Scientist: How does a minibinder hold a site made largely of loops, where greasy side chains sit among lysines and polar backbone groups? The target is a pyridoxamine 5'-phosphate oxidase-related, FMN binding protein from Methanomethylovorans.

The target sequence is: MVKMTQEIMDTISKQNPVPVATSSADGTPNVALVGFLKVMDPETIMISDNFFLKTEENLKHNPKVAFVVYDGYTRKCFQIKGSVKMITDGKLFDEMKQWVDSAKPNMPKKAAVVVHVEEVYDSMPGPHAGEKIF

The starting binder is: SNLDNILMFIMDYDPDKRKLAVALTFDNKGDEYEAYFQLDIEGKVLADSSIDYNGEAIEDEADIEDDLMEYIEDGVQMAHEALKQLVKNQ

Backbone model:
Amino acid sequence: MVKMTQEIMDTISKQNPVPVATSSADGTPNVALVGFLKVMDPETIMISDNFFLKTEENLKHNPKVAFVVYDGYTRKCFQIKGSVKMITDGKLFDEMKQWVDSAKPNMPKKAAVVVHVEEVYDSMPGPHAGEKIF
Amino acid sequence: SNLDNILMFIMDYDPDKRKLAVALTFDNKGDEYEAYFQLDIEGKVLADSSIDYNGEAIEDEADIEDDLMEYIEDGVQMAHEALKQLVKNQ
């Protein structure tokens, strides 16, 4: 079970927008810019699906994401991989809507895209480059 | 032309459905605006669009001033040309 450190969570929280990768069932990659992505807890990331197009189709058939976050000030870079559940009702969906509404109430809020973090890698050049942290 | 003052970002692109999701930013009279929308290959803005003013949503289209609407219309035209180019290059 992966539990992100505070450093990893802080690095994710500083990046906006976040380029998020998905792939089709046949492995064709897509990258979308995601404006609403936040850390929920050390194992969980919440994304609001406002404007996904190909990304939404990919997640329906292949519910996996990867993304890289980089903070040029602290010189920290991490790749995060996880599995996705897309949720359109219930508590997590309502929580997503409240979160998005507090910032920008006119967003479509089509789904809560809940990422369970499975792998984290240190992506900075150096003696630990490419090492799996979890 | 307002085009020199508009910054456009492609957020997502579906080559099969020929749709584009776009974010625009621009300044008008010292205020910063953001607009988010999707459009199809015909240039039709889809119903899930939003507009913000200095980080606060403009909730009623009747409150959108004419000169601000010109920026939005120019940005939509810019996005439509981008979508047509993307589709042509497929």

Colleague: Every structure and outcome here is computed, and none is measured. The starting binder has no reliably predicted position on the target.

Scientist: What do the binder mutations D14E in strand 1 and Y36A in strand 3 do?

Colleague: That candidate ranks lower than the start. It lengthens an acid and removes an aromatic ring, but neither design docks convincingly, so contacts cannot explain the loss.

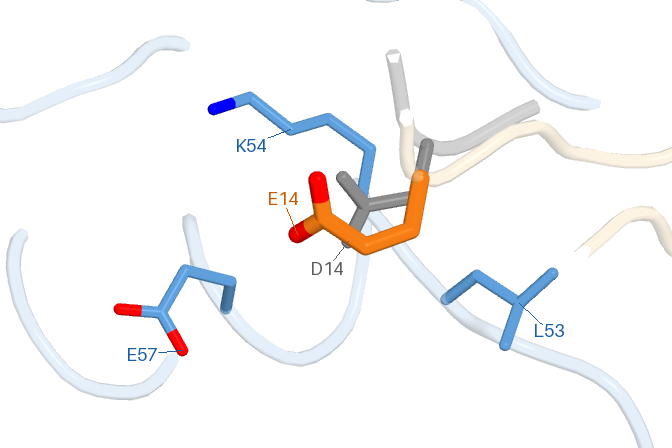
D14E is shown near target L53, K54 and E57, with the old side chain gray, the new one orange and target residues blue. Only one of the repeated predictions is pictured each time, with dashes for its possible hydrogen bonds; only those that persist from model to model count as bonds in the text.

Scientist: And D12G in strand 1, with E59D in a loop?

Colleague: The pair is computed to be unfavorable. Glycine generally suits strands poorly, but there is no dependable pose, and neither mutation is isolated.

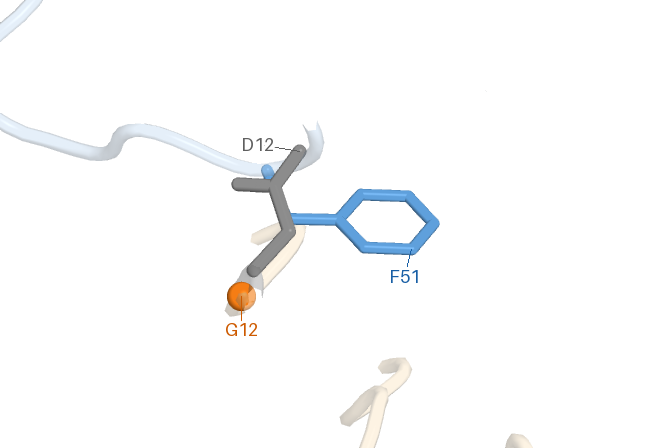
D12G appears beside target F51, with the old binder laid onto the new pose.

Scientist: What about A47V in strand 4?

Colleague: It ranks about level. Valine usually suits a strand, yet the binder's placement stays uncertain. The start remains the current lead.

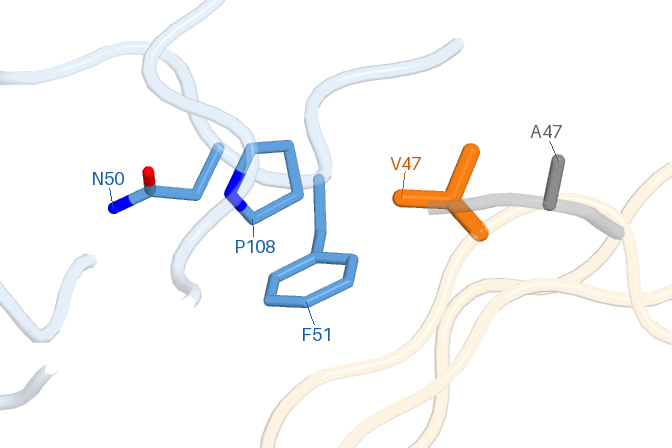
A47V is drawn with target N50, F51 and P108.

Scientist: How do M11L in strand 1 and Q38I in strand 3 fare?

Colleague: They bring a predicted gain and make the current lead. A credible pose emerges, with binder L11 hydrogen bonding to target L33, backbone to backbone, and binder I38 resting against target F51 and L53. Replacing a polar amide with a hydrocarbon plausibly suits that greasy patch, though either mutation could be responsible.

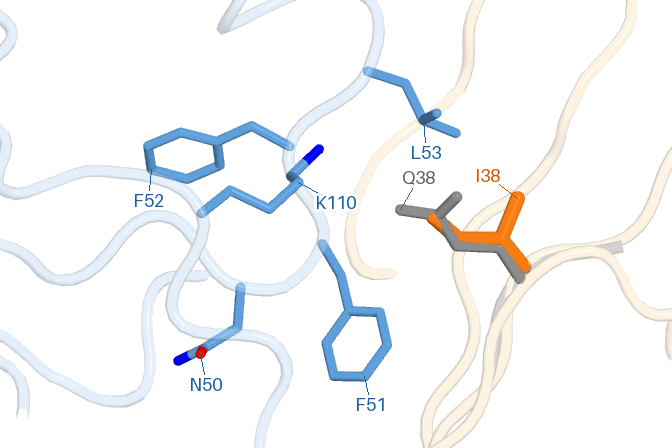
Q38I is shown with target N50, F51, F52, L53 and K110.

Scientist: From there, what does L20W in strand 2 do?

Colleague: It ranks far lower. Binder L20 only grazes target L53, and with tryptophan the docking becomes unreliable. Perhaps the large ring does not fit there.

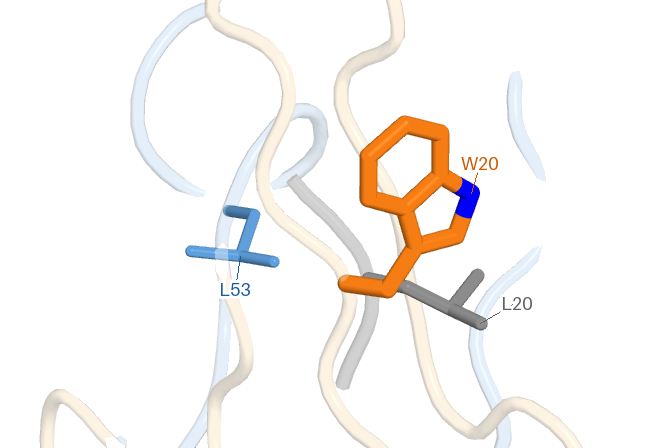
L20W is drawn beside target L53.

Scientist: Suppose A21D in strand 2 comes with F37D in strand 3?

Colleague: That is a large predicted loss, with no trustworthy pose. In the current lead, A21 nestles against target F51 and L53, while binder F37 brushes F51. Burying carboxylates by that patch would probably be costly, and losing the phenylalanine might also weaken the binder's fold.

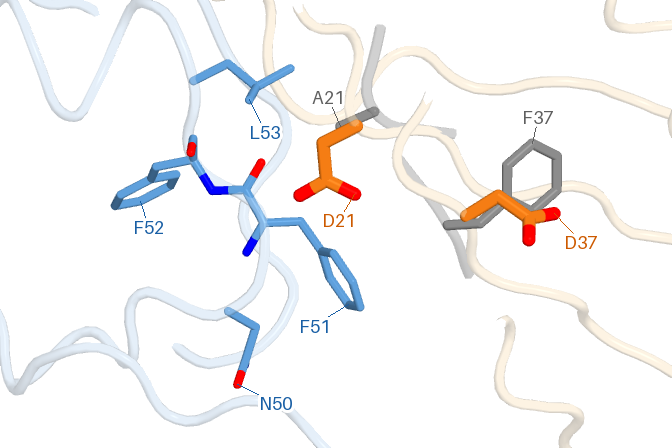
A21D and F37D are shown near target F51 and L53, with the variant laid onto the earlier design's pose.

Scientist: What of L11Y, A21M and F37V together?

Colleague: They are computed to be strongly unfavorable. Binder position 11, beside target L33, and position 21, against F51 and L53, both grow, while position 37 shrinks. Crowding could explain why the binder no longer settles, but the three effects cannot be separated.

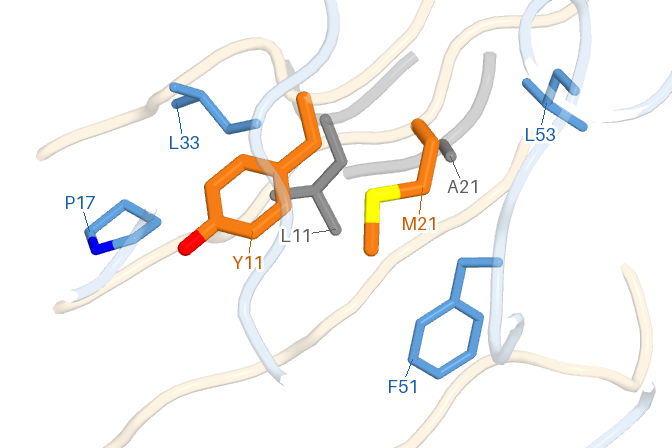
L11Y and A21M appear with target P17, L33, F51 and L53.

Scientist: And D12M alone?

Colleague: This candidate ranks far below the current lead. Binder D12 hydrogen bonds to target N30 and T55 and to the backbone of L53, K54 and T55, while lying against A32 and L53. Methionine cannot reproduce that polar network, which likely explains why the pose becomes doubtful.

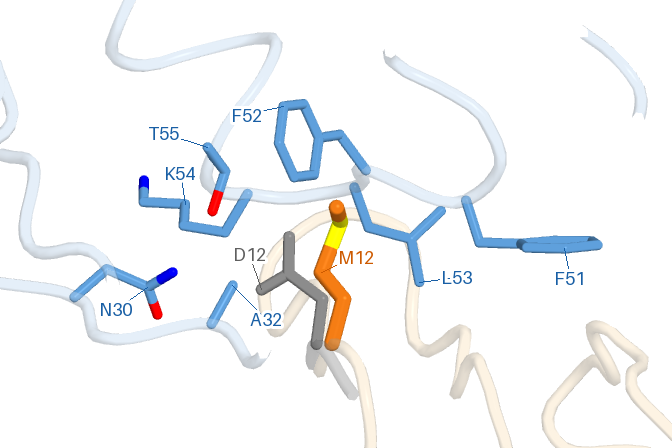
D12M is shown among target N30, A32, L53, K54 and T55, with the variant laid onto the earlier design's pose.

Scientist: How about L11F and Y36V, plus S50Y in strand 4?

Colleague: The predicted loss is large, and no clear pose survives. In the current lead, L11 pairs with target L33, Y36 lies against target F51 and K104, and S50 skims target P105 and N106. Adding a ring at binder position 11 or removing one at 36 could disturb those contacts, though this candidate isolates nothing.

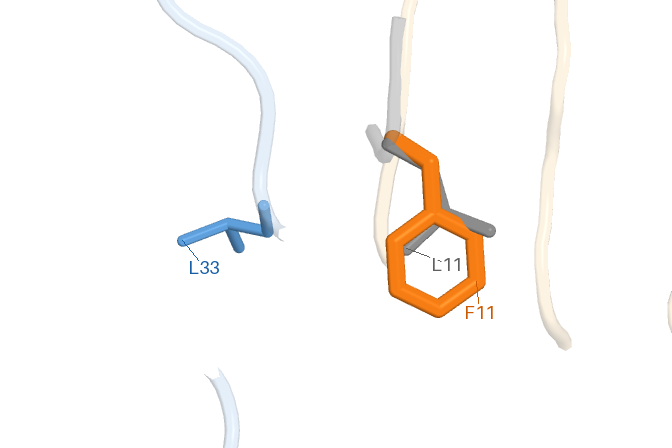
L11F is drawn next to target L33.

Scientist: What happens with Y13W in strand 1?

Colleague: It ranks much lower. Binder Y13 makes only glancing contact with target N30 and K54, which hardly explains losing a reliable pose. A bulkier ring might disturb the neighboring binder D12.

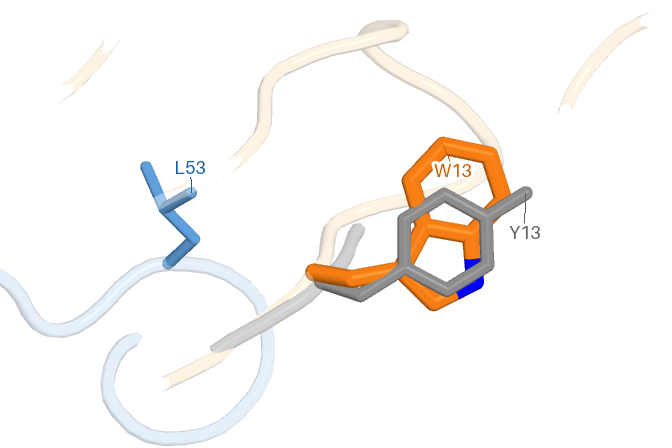
Y13W is shown near target L53.

Scientist: And D12A with D48E in strand 4?

Colleague: That pair is computed to be highly unfavorable, and its placement is uncertain. Alanine removes the hydrogen-bonding carboxylate of binder D12, whereas binder D48 only skirts target F51, N106 and P108. Given the D12M result, losing D12 is the likelier cause.

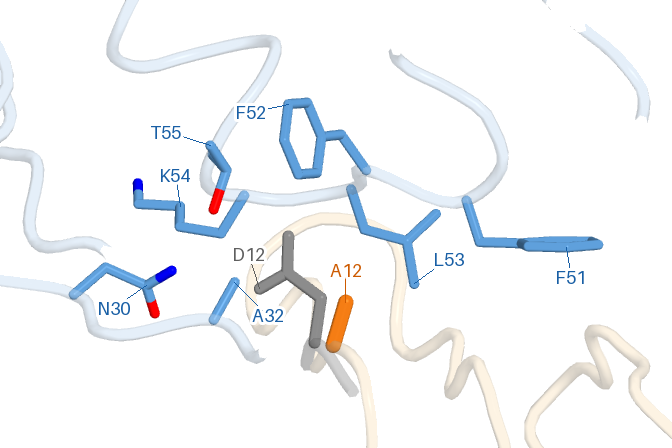
D12A appears among target N30, A32, L53, K54 and T55, with the variant laid onto the earlier design's pose.

Scientist: What does S50Y do by itself?

Colleague: It ranks higher and becomes the current lead. The tyrosine merely brushes target N106, where serine brushed P105 and N106. Elsewhere, binder F9 gains packing with target L33, binder L11 meets target F51, and binder Y36 hydrogen bonds to target K104, although binder D52 loses its salt bridge to that lysine. The benefit may therefore come from a shift in seating. It also points to L11F or Y36V in the earlier triple's loss.

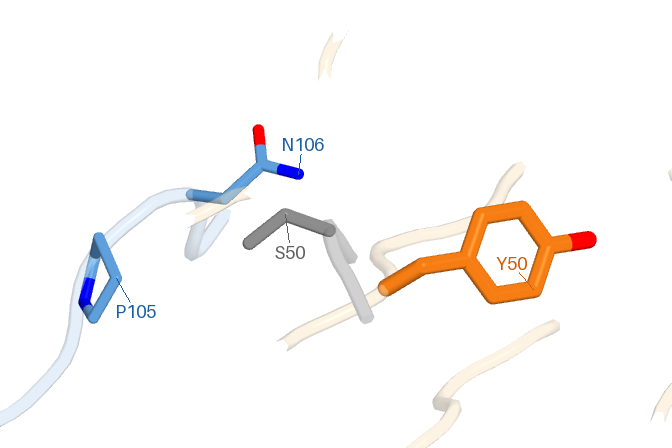
S50Y is drawn with target P105 and N106.

Scientist: How does F9M in strand 1 compare?

Colleague: It gives a predicted gain and is carried forward. Binder F9 touches target L33, while methionine reaches both L33 and P17, and binder D14 now leans on target K54. A flexible hydrophobic chain may follow this surface better than a rigid ring.

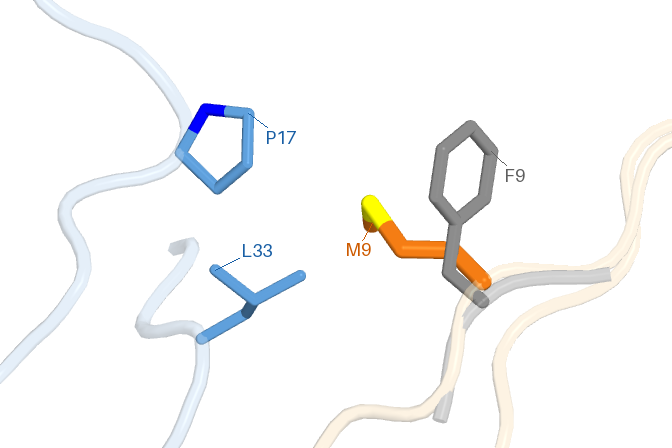
F9M is shown beside target P17 and L33.

Scientist: What about A47V and D48A, with Y53H in a binder loop?

Colleague: The combination is computed to be favorable, making it the current lead. Binder V47 now lightly touches target F51 and P108, while binder positions 48 and 53 have no lasting target contact before or after. These contacts explain little, and A47V alone left the start about level, so no single mutation earns the credit.

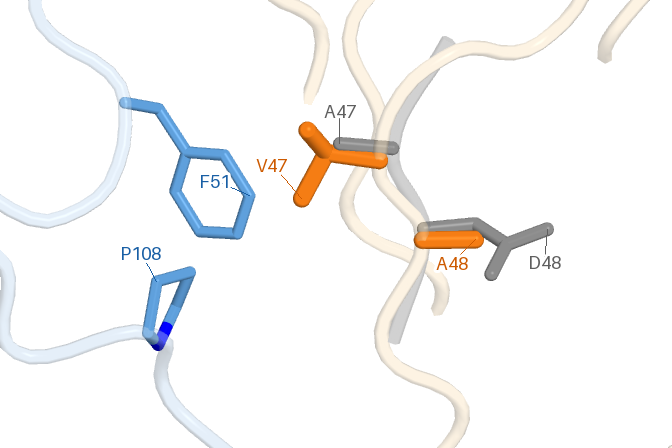
A47V and D48A appear with target F51 and P108.

Scientist: And L11W?

Colleague: It ranks far lower. The backbone hydrogen bond to target L33 survives, but the side chain now lies against L33 instead of F51, and binder M9 loses target P17. All the candidates with an aromatic residue at binder position 11 show large predicted losses, suggesting that leucine fits this space better.

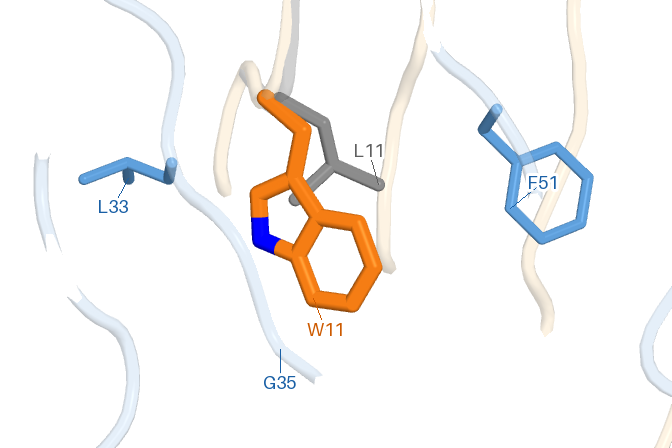
L11W is drawn with target L33, G35 and F51.

Scientist: What comes of M9V and I38V, with A57L in a loop?

Colleague: A large predicted loss follows. Binder V9 loses target P17 and scarcely reaches L33, and binder V38 keeps target L53 but loses F51. Binder L57 touches target P105 and N106, as alanine does. Thinner hydrophobic packing is a possible cause, but the mutations are not separated.

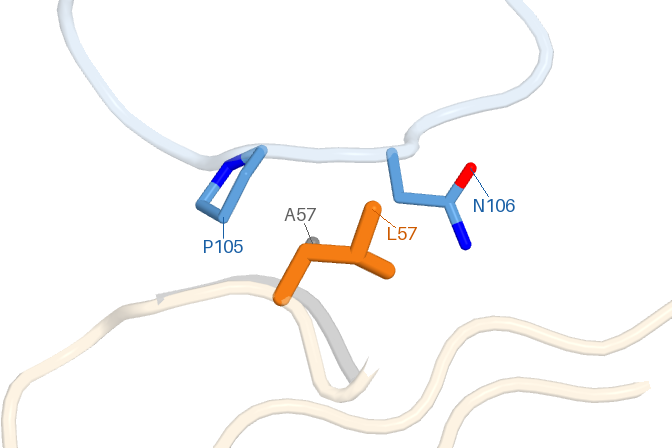
A57L is shown beside target P105 and N106.

Scientist: And I38V with Y71L in helix 1?

Colleague: That candidate ranks higher and becomes the current lead. Binder V38 again keeps target L53 and gives up F51, while binder position 71 has no persistent target contact either way. Binder Y50 gains a backbone hydrogen bond to target N106, and binder K19 loses its packing with target L53. Y71L might act through the fold, but neither mutation is isolated. Valine seems tolerable at 38, which shifts suspicion for the previous loss toward M9V or A57L.

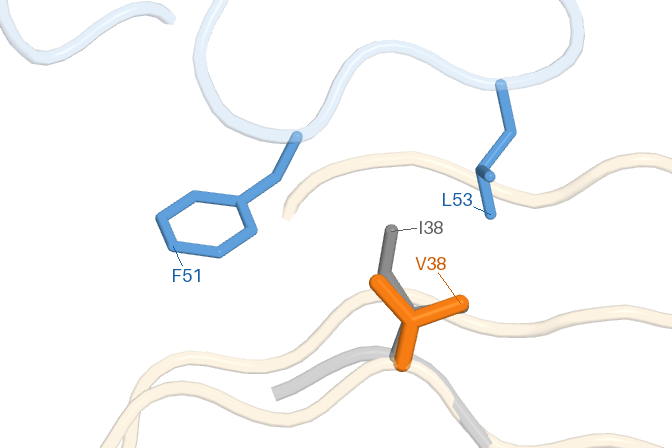
I38V is drawn with target F51 and L53.

Scientist: Which design ranks highest overall?

Colleague: That one, which ranks far above the start and has a confidently predicted interface. Relative to the start, it carries F9M, M11L, Q38V, A47V, D48A, S50Y, Y53H and Y71L.

Its sequence is: SNLDNILMMILDYDPDKRKLAVALTFDNKGDEYEAYFVLDIEGKVLVASYIDHNGEAIEDEADIEDDLMELIEDGVQMAHEALKQLVKNQ

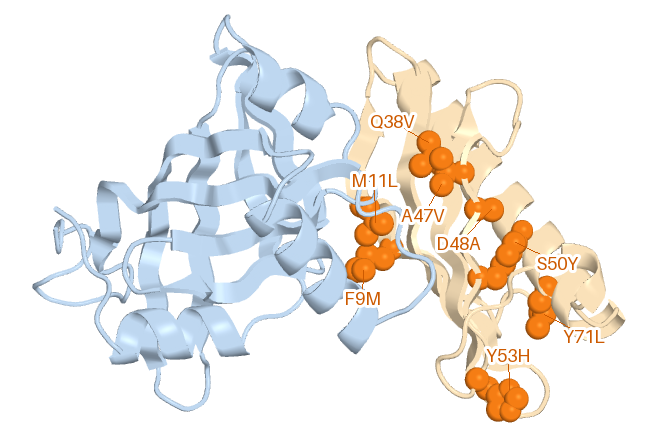
The whole final complex shows the target in pale blue and the binder in pale orange, with side chains that differ from the start as orange spheres.

Scientist: So what does this target want from a binder?

Colleague: In binder strand 1, the predictions favor aspartate at 12, hydrogen bonding to target N30, T55 and the backbone from L53 to T55. They favor leucine at 11, with its backbone paired to target L33 and its side chain against F51, and flexible methionine at 9 against L33.

The target's F51 and L53 patch is covered by compact nonpolar residues, binder A21 and V38, along with the ring of binder Y36, which also meets target M107 and hydrogen bonds to K104. Binder acids D16 and E34 form modelled salt bridges with target K54 and K104, respectively, though neither is varied here. Binder S49, Y50, I51 and A57 line the target loop from K104 to N106.

The predictions argue against replacing binder D12, placing aromatics at 11, or putting tryptophan at 13 or 20. Less certainly, because those mutations come in groups, they discourage charge or bulk at 21 and removing the rings at 36 and 37.